Q: The target is eukaryotic translation initiation factor 1b isoform X2: MSTIQNLQSFGTEDYIHIRIQQRNGRKTLTTVQGIADDYDKKKLVKAFKKKFACNGTVIEHPEYGEVIQLQGDQRKNICQFLLEVGIVKEEQLKVHGF

The starting antibody Fv, numbered sequentially along each chain, is: VH: QVKLVESGGGVVQPGRSLRLSCEASGFTFSDFEMHWVRQAPGKGLEWVAVIRRDGSNKYYADSVKGRFTISRDNSKNTVFMQMDSLRAEDTAVYYCHRGKRYSPSSLDYWGQGTLVTVSS VL: DIQMTQSPSTLSASVGDRVTITCRASQSMFAKPAWYQQKAGKAPKLLIYKTSKLQSGVPSRFSGSGSETDFTLTISSLQPDDVATYYCQQVHLGQATFGQGTKVEIK

Predicted structure:
């Protein structure tokens, strides 16, 4: 039962993970996982919604903590924003295409 | 009990080098990013540098960039700061400190400090 | 560059008084500030992180609040043990920035 997933569940990694998900043939969701608790994720979501013209929320995940969820495929937009405001360096981002 | 012990401070002339060490105990060192903060005599706190948990990413204050190098050896529970081309303005007590897990910009434990004096 | 401006620079109050220290960031950032206490001759100590969370072992008379660019540290009933210099701190572009400090004294 040892899996790589267990190694990715806490702040033991220095990466921010950006993923897309589809639900029942519905529109794509983008999730952002791993932003440190130092950052105000509600304020980030507010800025994302305004700049990307999309819906979004912060959800609490039992394993990953606070996760940002946006409607649509916002992977490129999120990466650009986080780099511009200095929350991450490029090498700290992992973008997944599911 | 978390403990951080700095060493390597002293009196040096401008243009010389000094290497600071900070030995950690009482926690899983490799899980935490480590910082250096300095305080000039009679002045406030100035953040100097940070190193991520595995040593892969480092950030520096503009005042020291290109002259100071932070590093770590997780097998020895030690963080270092190599200080080259020292200037009078670098005179300060240097503290190492631990960033909180999950909130690493919040500096929850500090060492006692080591004094660096740069003077002719 | 981000600047953190604390006010007042020095605060003198009586034991039991409610004390408020203000920290203003030069621009609105996404990082949540922390507050530190430094007693004379000693290393700083974390009091508050994530704007309002009390560090373990810190008395409940300390509290933090604020949003956007304006943040406060409050001591609900000043005690002699609270004589110290207090610093706020925020992170921007991977760099931490401290306020200039507020020295709290007993009248």
């Amino acid at each position: 039962m040892s899996t790589i997933q267990n190694l990715q569940s806490f702040g033991t990694e220095d990466y921010i993970h950006i993923r897309i998900q589809q639900r029942n043939g519905r529109k794509t969701l983008t999730t952002v996982q791993g932003i440190a608790d130092d950052y105000d994720k509600k304020k980030l979501v507010k800025a994302f919604k305004k700049k990307f013209a999309c819906n979004g929320t912060v959800i609490e995940h039992p394993e990953y903590g606070e996760v940002i969820q946006l409607q649509g495929d916002q992977r490129k937009n999120i990466c650009q924003f986080l780099l511009e405001v200095g929350i991450v360096k490029e090498e700290q981002l992992k973008v997944h295409g599911f | 009990q978390v403990k951080l012990v700095e060493s390597g401070g002293g009196v040096v002339q401008p243009g010389r080098s000094l290497r600071l060490s900070c030995e950690a105990s009482g926690f899983t060192f490799s899980d935490f990013e480590m910082h250096w903060v300095r305080q000039a005599p009679g002045k406030g706190l100035e953040w100097v540098a940070v190193i991520r948990r595995d040593g892969s990413n480092k950030y520096y204050a503009d005042s020291v960039k290109g002259r100071f190098t932070i590093s770590r050896d997780n097998s020895k529970n030690t963080v270092f700061m190599q200080m080259d081309s020292l200037r009078a303005e670098d005179t300060a007590v240097y503290y190492c400190h631990r960033g909180k897990r999950y909130s690493p910009s919040s500096l929850d434990y500090w060492g006692q400090g080591t004094l660096v004096t740069v003077s002719s | 560059d981000i600047q953190m401006t604390q006010s007042p620079s020095t605060l003198s109050a009586s034991v039991g008084d409610r004390v408020t220290i203000t920290c203003r960031a030069s621009q609105s950032m996404f990082a949540k500030p922390a507050w530190y206490q430094q007693k004379a001759g000693k290393a700083p100590k974390l009091l508050i992180y994530k704007t309002s969370k009390l560090q373990s072992g810190v008395p409940s008379r300390f509290s933090g609040s604020g949003s956007e660019t304006d943040f406060t540290l409050t001591i609900s009933s000043l005690q002699p043990d609270d004589v110290a210099t207090y610093y706020c701190q925020q992170v921007h572009l991977g760099q931490a920035t401290f306020g200039q400090g507020t020295k709290v004294e007993i009248k």

A: All structures and binding outcomes here are computed predictions, not measurements.

Q: What is the predicted net effect on binding of light-chain A31V?

A: Essentially none, so the starting design remains the current lead. In CDR-L1, Ala31 rests against target Tyr39, and valine also reaches target Asp38. Contacts form elsewhere, but others disappear, including the salt bridge from light-chain Lys50 to target Asp37, so the changes may cancel.

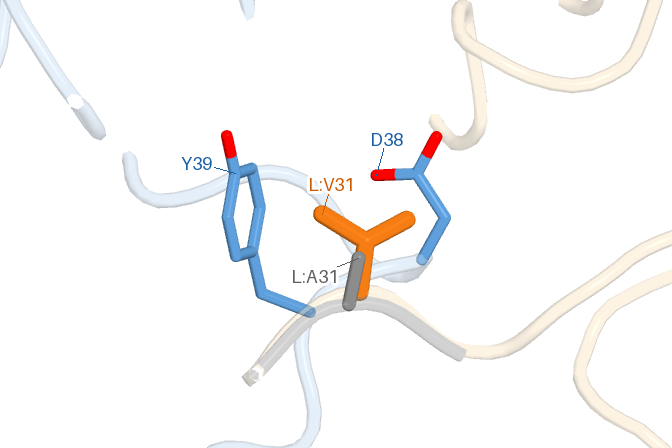
Light-chain A31V, with the old side chain in gray, the new one in orange, and target Asp38 and Tyr39 in blue. In every panel, a dashed line is a polar contact in that particular model; the text follows the consensus of the predictions, so the two can differ.

Q: Are heavy-chain R52Y and S103G with light-chain K53I expected to enhance or reduce affinity?

A: They are expected to do neither. The pose moves, and heavy-chain position 52 in CDR-H2 leaves target Asp14 to lie against Lys89 and hydrogen-bond with Gln92. Heavy-chain position 103 only grazes the target either way, and light-chain position 53 has no lasting contact.

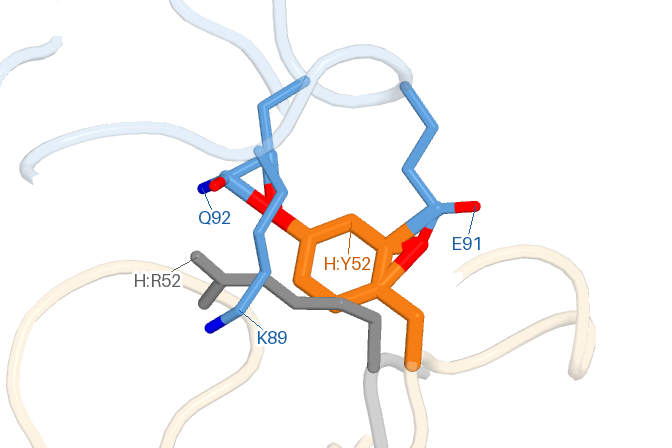
Heavy-chain R52Y near target Lys89, Glu91 and Gln92, with the old binder overlaid on the new pose.

Q: Does heavy-chain D54W reduce predicted affinity?

A: No, it leaves it about as is. This CDR-H2 aspartate sits near the like charge of target Asp14, whereas tryptophan meets target Phe10 and hydrogen-bonds to its backbone. Lost salt bridges, from heavy-chain Arg53 to target Asp14 and light-chain Lys50 to target Asp37, may offset any benefit.

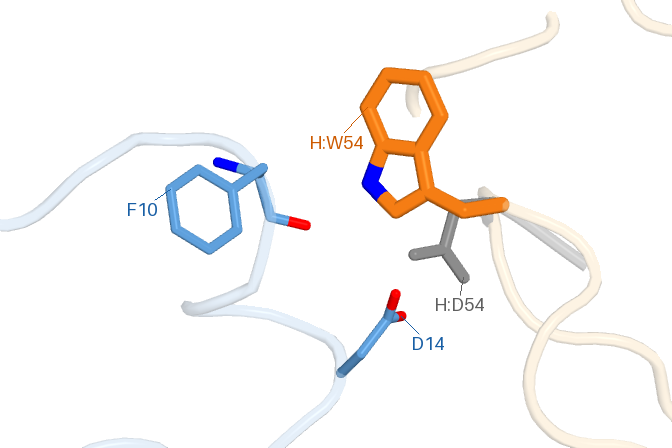
Heavy-chain D54W near target Phe10 and Asp14, with the old binder overlaid on the new pose.

Q: What is the net effect of combining heavy-chain S56F and Y102L with light-chain F30L?

A: A net loss in predicted binding. In CDR-L1, Phe30 nestles among target Lys43, Leu44, Ala47, Phe81, Val85 and Ile87, a largely hydrophobic patch, and leucine no longer reaches Ala47 or Phe81. Heavy-chain Leu102 keeps the backbone hydrogen bond to target Asp37, while heavy-chain Phe56 finds no steady partner. Poorer filling of the patch is a plausible cause, but the pose also moves and no substitution is isolated.

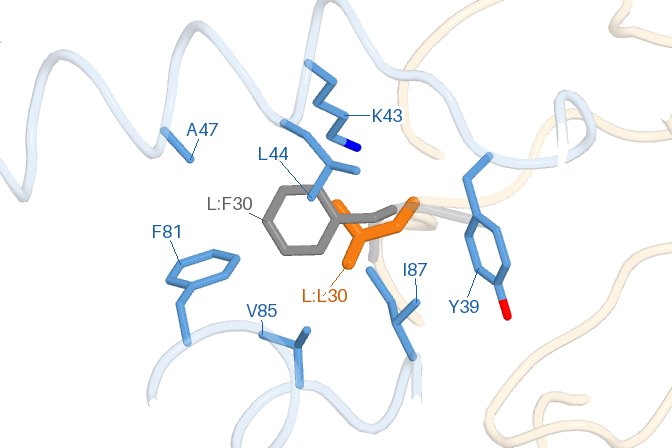
Light-chain F30L among target Lys43, Leu44, Ala47, Phe81, Val85 and Ile87.

Q: Is heavy-chain S103G alone expected to be affinity-enhancing or affinity-reducing?

A: It is expected to be reducing. This CDR-H3 serine only brushes target Asp37 and Asp38, yet with glycine the pose changes. Heavy-chain Tyr102 and Ser105 lose backbone hydrogen bonds with those aspartates, and heavy-chain Pro104 leaves target Ala36. Glycine's flexibility may unsettle the loop, although the earlier combination tolerates it, so context seems to matter.

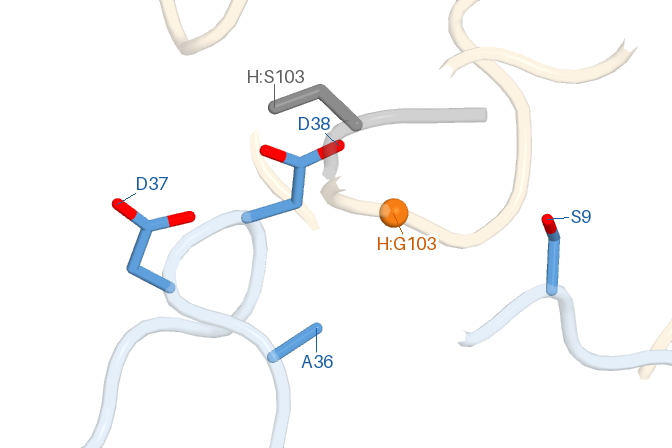
Heavy-chain S103G near target Ala36, Asp37 and Asp38.

Q: Does light-chain K32Y reduce the binder's affinity?

A: No, it is predicted to raise it, and this candidate becomes the current lead. Like lysine, the CDR-L1 tyrosine lies along target Asp38, Tyr39 and Asp40 and pairs its backbone with Asp38. Target Asp37 loses its hydrogen bond from that lysine and its salt bridge with light-chain Lys50. The contacts don't explain the gain, though a broad, rigid ring may fit this stretch better.

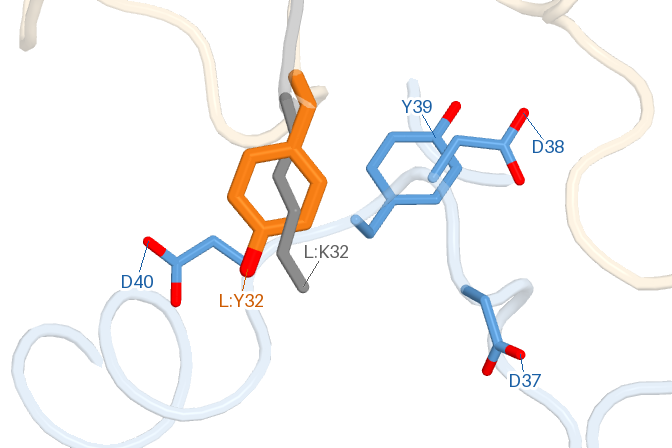
Light-chain K32Y beside target Asp37, Asp38, Tyr39 and Asp40.

Q: What is the net effect of adding heavy-chain G99K to the current lead?

A: No net effect on modelled binding. Glycine here in CDR-H3 makes no lasting contact, while lysine forms a salt bridge with target Asp38. The charges suit each other, but the binder repositions, and heavy-chain Tyr102 and Pro104 lose their holds on target Asp37 and Ala36, perhaps cancelling the benefit.

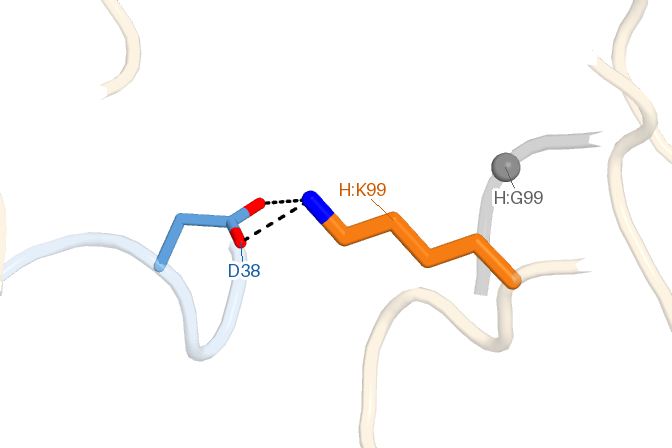
Heavy-chain G99K beside target Asp38.

Q: Are heavy-chain R52N and N57I with light-chain L93Q expected to enhance or reduce affinity?

A: Neither is expected, though the pose changes. In the current lead, both CDR-H2 residues only skim the target, as do their replacements. In CDR-L3, glutamine stays against target Gly86 but lacks leucine's backbone hydrogen bond to it.

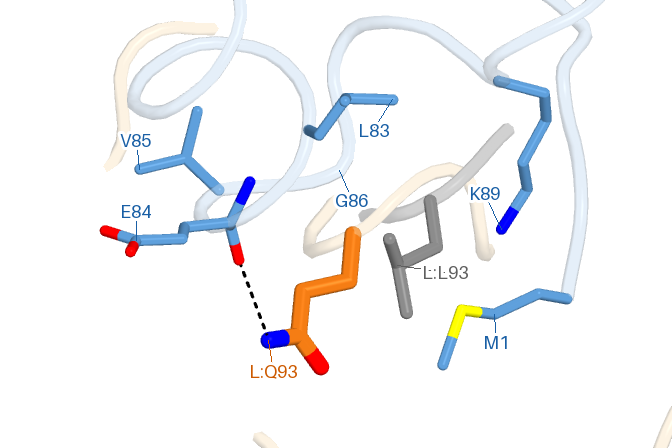
Light-chain L93Q near target Glu84, Val85, Gly86 and Lys89.

Q: Does light-chain F30V reduce predicted affinity?

A: Yes, it reduces it. Valine keeps the backbone hydrogen bond with target Asp40 and touches Tyr39, Lys43 and Leu44, but loses phenylalanine's contacts with target Ala47, Phe81, Val85 and Ile87. It appears too short to span the patch, despite being hydrophobic.

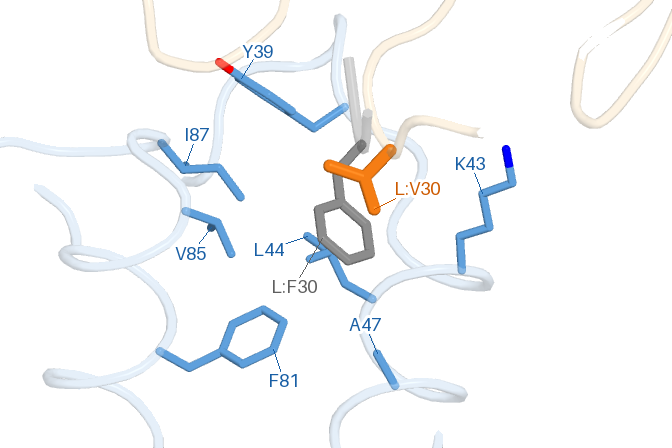
Light-chain F30V with target Tyr39, Lys43, Leu44, Ala47 and Phe81.

Q: What is the net effect of light-chain L93Q by itself?

A: No net effect on binding is predicted. Glutamine again preserves the contact with target Gly86 while giving up the backbone hydrogen bond, and heavy-chain Tyr102 picks up target Phe10. The position seems to accept either a polar or a nonpolar side chain.

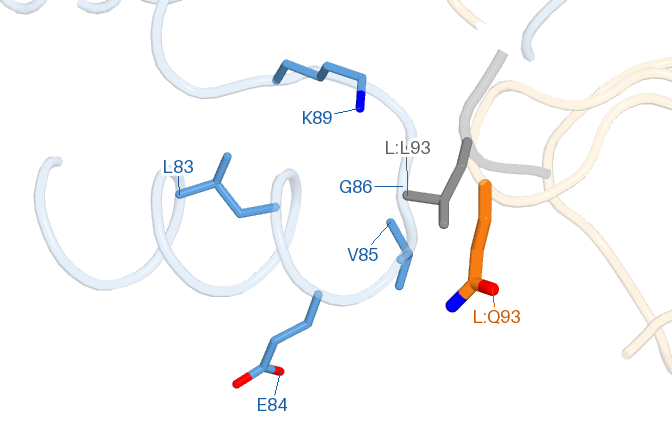
Light-chain L93Q beside target Leu83, Glu84, Val85 and Gly86.

Q: Is heavy-chain Y59F expected to enhance or reduce affinity?

A: It is expected to do neither. The CDR-H2 ring still leans on target Lys89 and now meets Gln92 as well, which suggests that the tyrosine hydroxyl contributes little in the current lead.

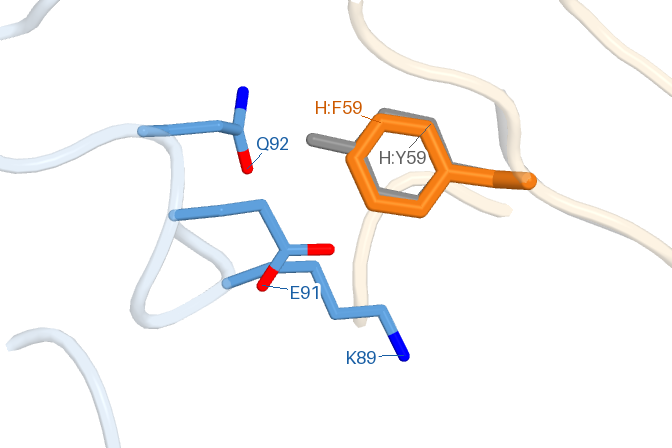
Heavy-chain Y59F near target Lys89, Glu91 and Gln92.

Q: Does light-chain Y32D reduce the binder's affinity?

A: Yes, predicted affinity falls sharply. Tyrosine lies along target Asp38, Tyr39 and Asp40, but the aspartate candidate cannot be placed reliably, so its contacts are unknown. Removing the ring and bringing a negative charge to an acidic loop probably both hurt.

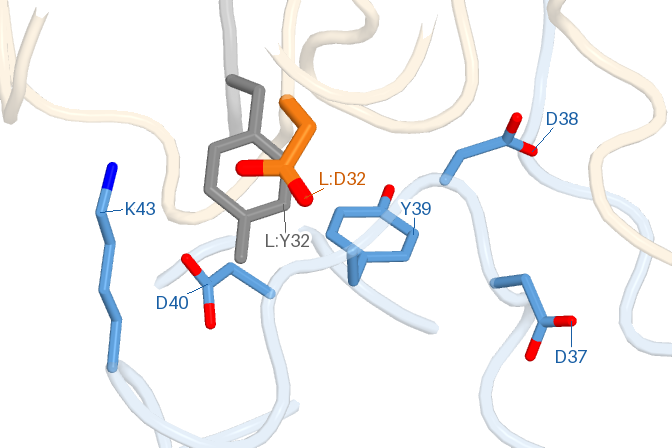
Light-chain Y32D with target Asp37, Asp38, Tyr39, Asp40 and Lys43.

Q: What is the net effect of heavy-chain S56T with light-chain F30Y and G94A?

A: Computed binding is about unchanged. Light-chain Tyr30 reproduces phenylalanine's contacts, including target Ala47 and Phe81, consistent with the patch accepting either aromatic ring. Heavy-chain Thr56 gains a glancing contact with target Tyr15, while light-chain Ala94 loses one with target Gly86.

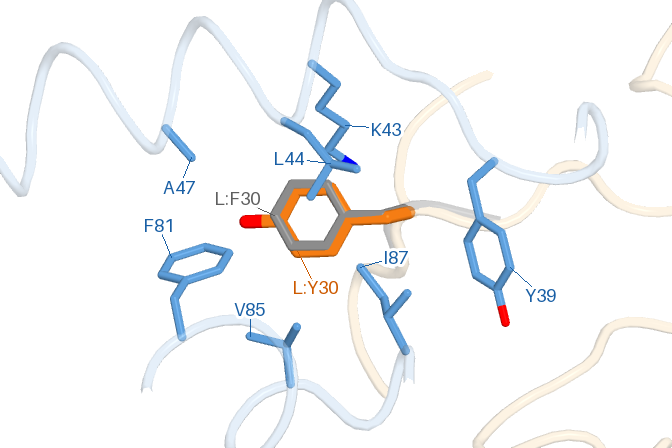
Light-chain F30Y among target Lys43, Leu44, Ala47, Phe81, Val85 and Ile87.

Q: Is light-chain F30P expected to be affinity-enhancing or affinity-reducing?

A: It is expected to be strongly reducing. Proline retains the backbone hydrogen bond with target Asp40 and touches Tyr39, Leu44 and Ile87, but gives up target Lys43, Ala47, Phe81 and Val85. Its small ring probably underfills the patch, and its constrained backbone may explain why it fares worse than valine.

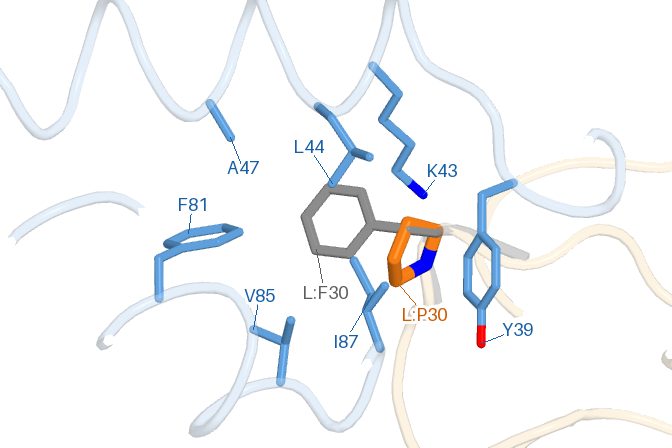
Light-chain F30P with target Tyr39, Leu44, Ala47, Phe81 and Ile87.

Q: Do heavy-chain E33A and R52K with light-chain L93Q reduce affinity?

A: No, they are predicted to raise it, and all three join light-chain K32Y in the current lead. Heavy-chain Lys52 settles against target Asp14, where a positive charge should suit, whereas arginine only grazes target Gln92. Light-chain Gln93 stays against target Gly86, whose backbone hydrogen bond passes to light-chain Gly94. Heavy-chain Arg53 loses its salt bridge to target Asp14.

Heavy-chain position 33 in CDR-H1 has no steady contact either way, though removing its charge might ease the approach to acidic target loops. L93Q alone is neutral, so the heavy-chain substitutions probably matter, but neither can be credited individually.

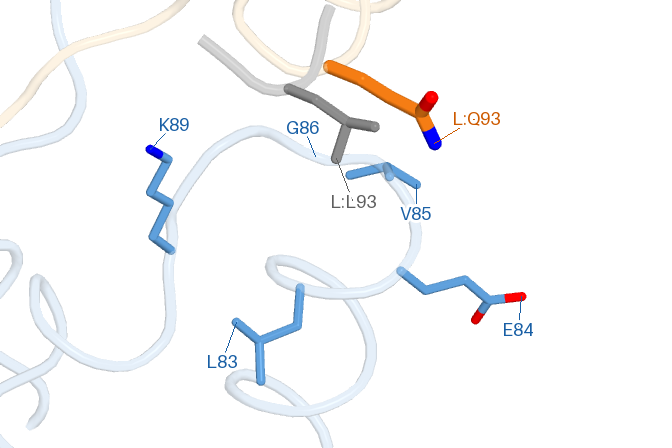
Light-chain L93Q near target Val85, Gly86 and Lys89.

Q: What is the net effect of heavy-chain K52Y and N57E with light-chain F30D?

A: A large net loss in predicted binding, with no dependable pose to inspect. In the current lead, heavy-chain Lys52 meets target Asp14, heavy-chain Asn57 hydrogen-bonds to target Gln92, and light-chain Phe30 occupies the hydrophobic patch. Burying aspartate there would probably be costly, but the other substitutions may share the blame.

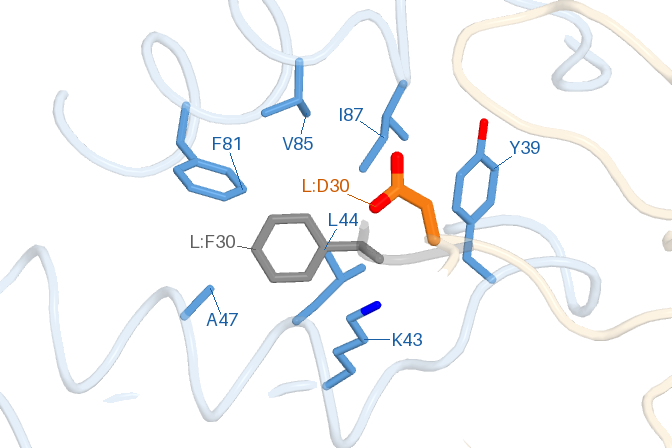
Light-chain F30D with target Lys43, Leu44, Ala47 and Phe81.

Q: Is heavy-chain P104S expected to enhance or reduce affinity?

A: It is expected to reduce it. This CDR-H3 proline rests on target Ala36, while serine instead hydrogen-bonds with target Asp38. Although other contacts appear, heavy-chain Asn57, Lys58 and Ser105 lose contacts with target Gln92, Lys89 and Asp38, respectively. Proline's hold on the loop's shape may be worth more than the added hydrogen bonds.

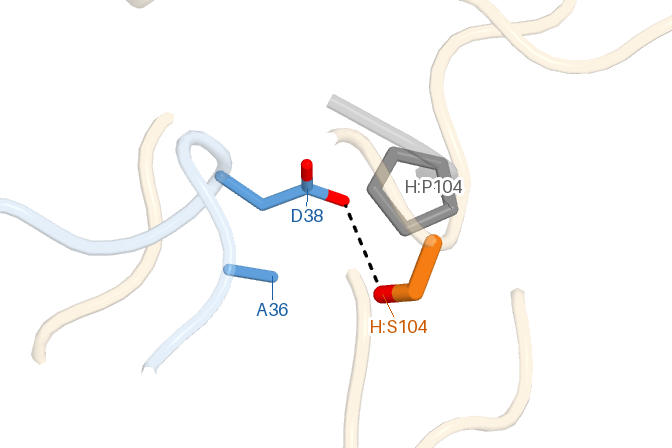
Heavy-chain P104S near target Ala36 and Asp38.

Q: Which candidate is best overall?

A: The one carrying heavy-chain E33A and R52K with light-chain K32Y and L93Q. It is predicted to bind far better than the starting design, with moderate confidence in the modelled interface.

Its sequence is: VH: QVKLVESGGGVVQPGRSLRLSCEASGFTFSDFAMHWVRQAPGKGLEWVAVIKRDGSNKYYADSVKGRFTISRDNSKNTVFMQMDSLRAEDTAVYYCHRGKRYSPSSLDYWGQGTLVTVSS VL: DIQMTQSPSTLSASVGDRVTITCRASQSMFAYPAWYQQKAGKAPKLLIYKTSKLQSGVPSRFSGSGSETDFTLTISSLQPDDVATYYCQQVHQGQATFGQGTKVEIK

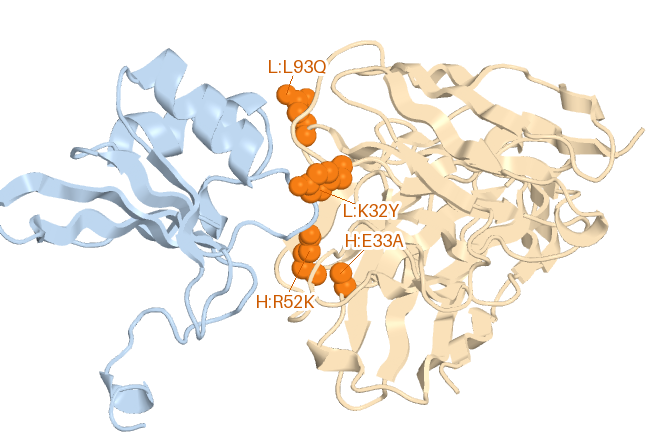
The final complex, with the target in pale blue, the binder in pale orange, and side chains that differ from the start as orange spheres.

Q: What does this target want from a binder?

A: The predictions favor aromatic anchors in CDR-L1. Light-chain position 30 suits phenylalanine, or apparently tyrosine, reaching across target Lys43, Leu44, Ala47 and Phe81. Light-chain position 32 does best with tyrosine along target Asp38 to Asp40, even compared with positively charged lysine. In CDR-H3, the predictions favor keeping heavy-chain Ser103 and Pro104, probably to position heavy-chain Tyr102 and Ser105 for hydrogen bonds with target Asp37 and Asp38.

They also favor heavy-chain Ala33 and Lys52 with light-chain Gln93 as a set, while several other CDR-H2 substitutions make little difference. They disfavor small side chains at light-chain position 30, negative charge at light-chain position 32 and probably 30, and loosening CDR-H3, even in exchange for new hydrogen bonds.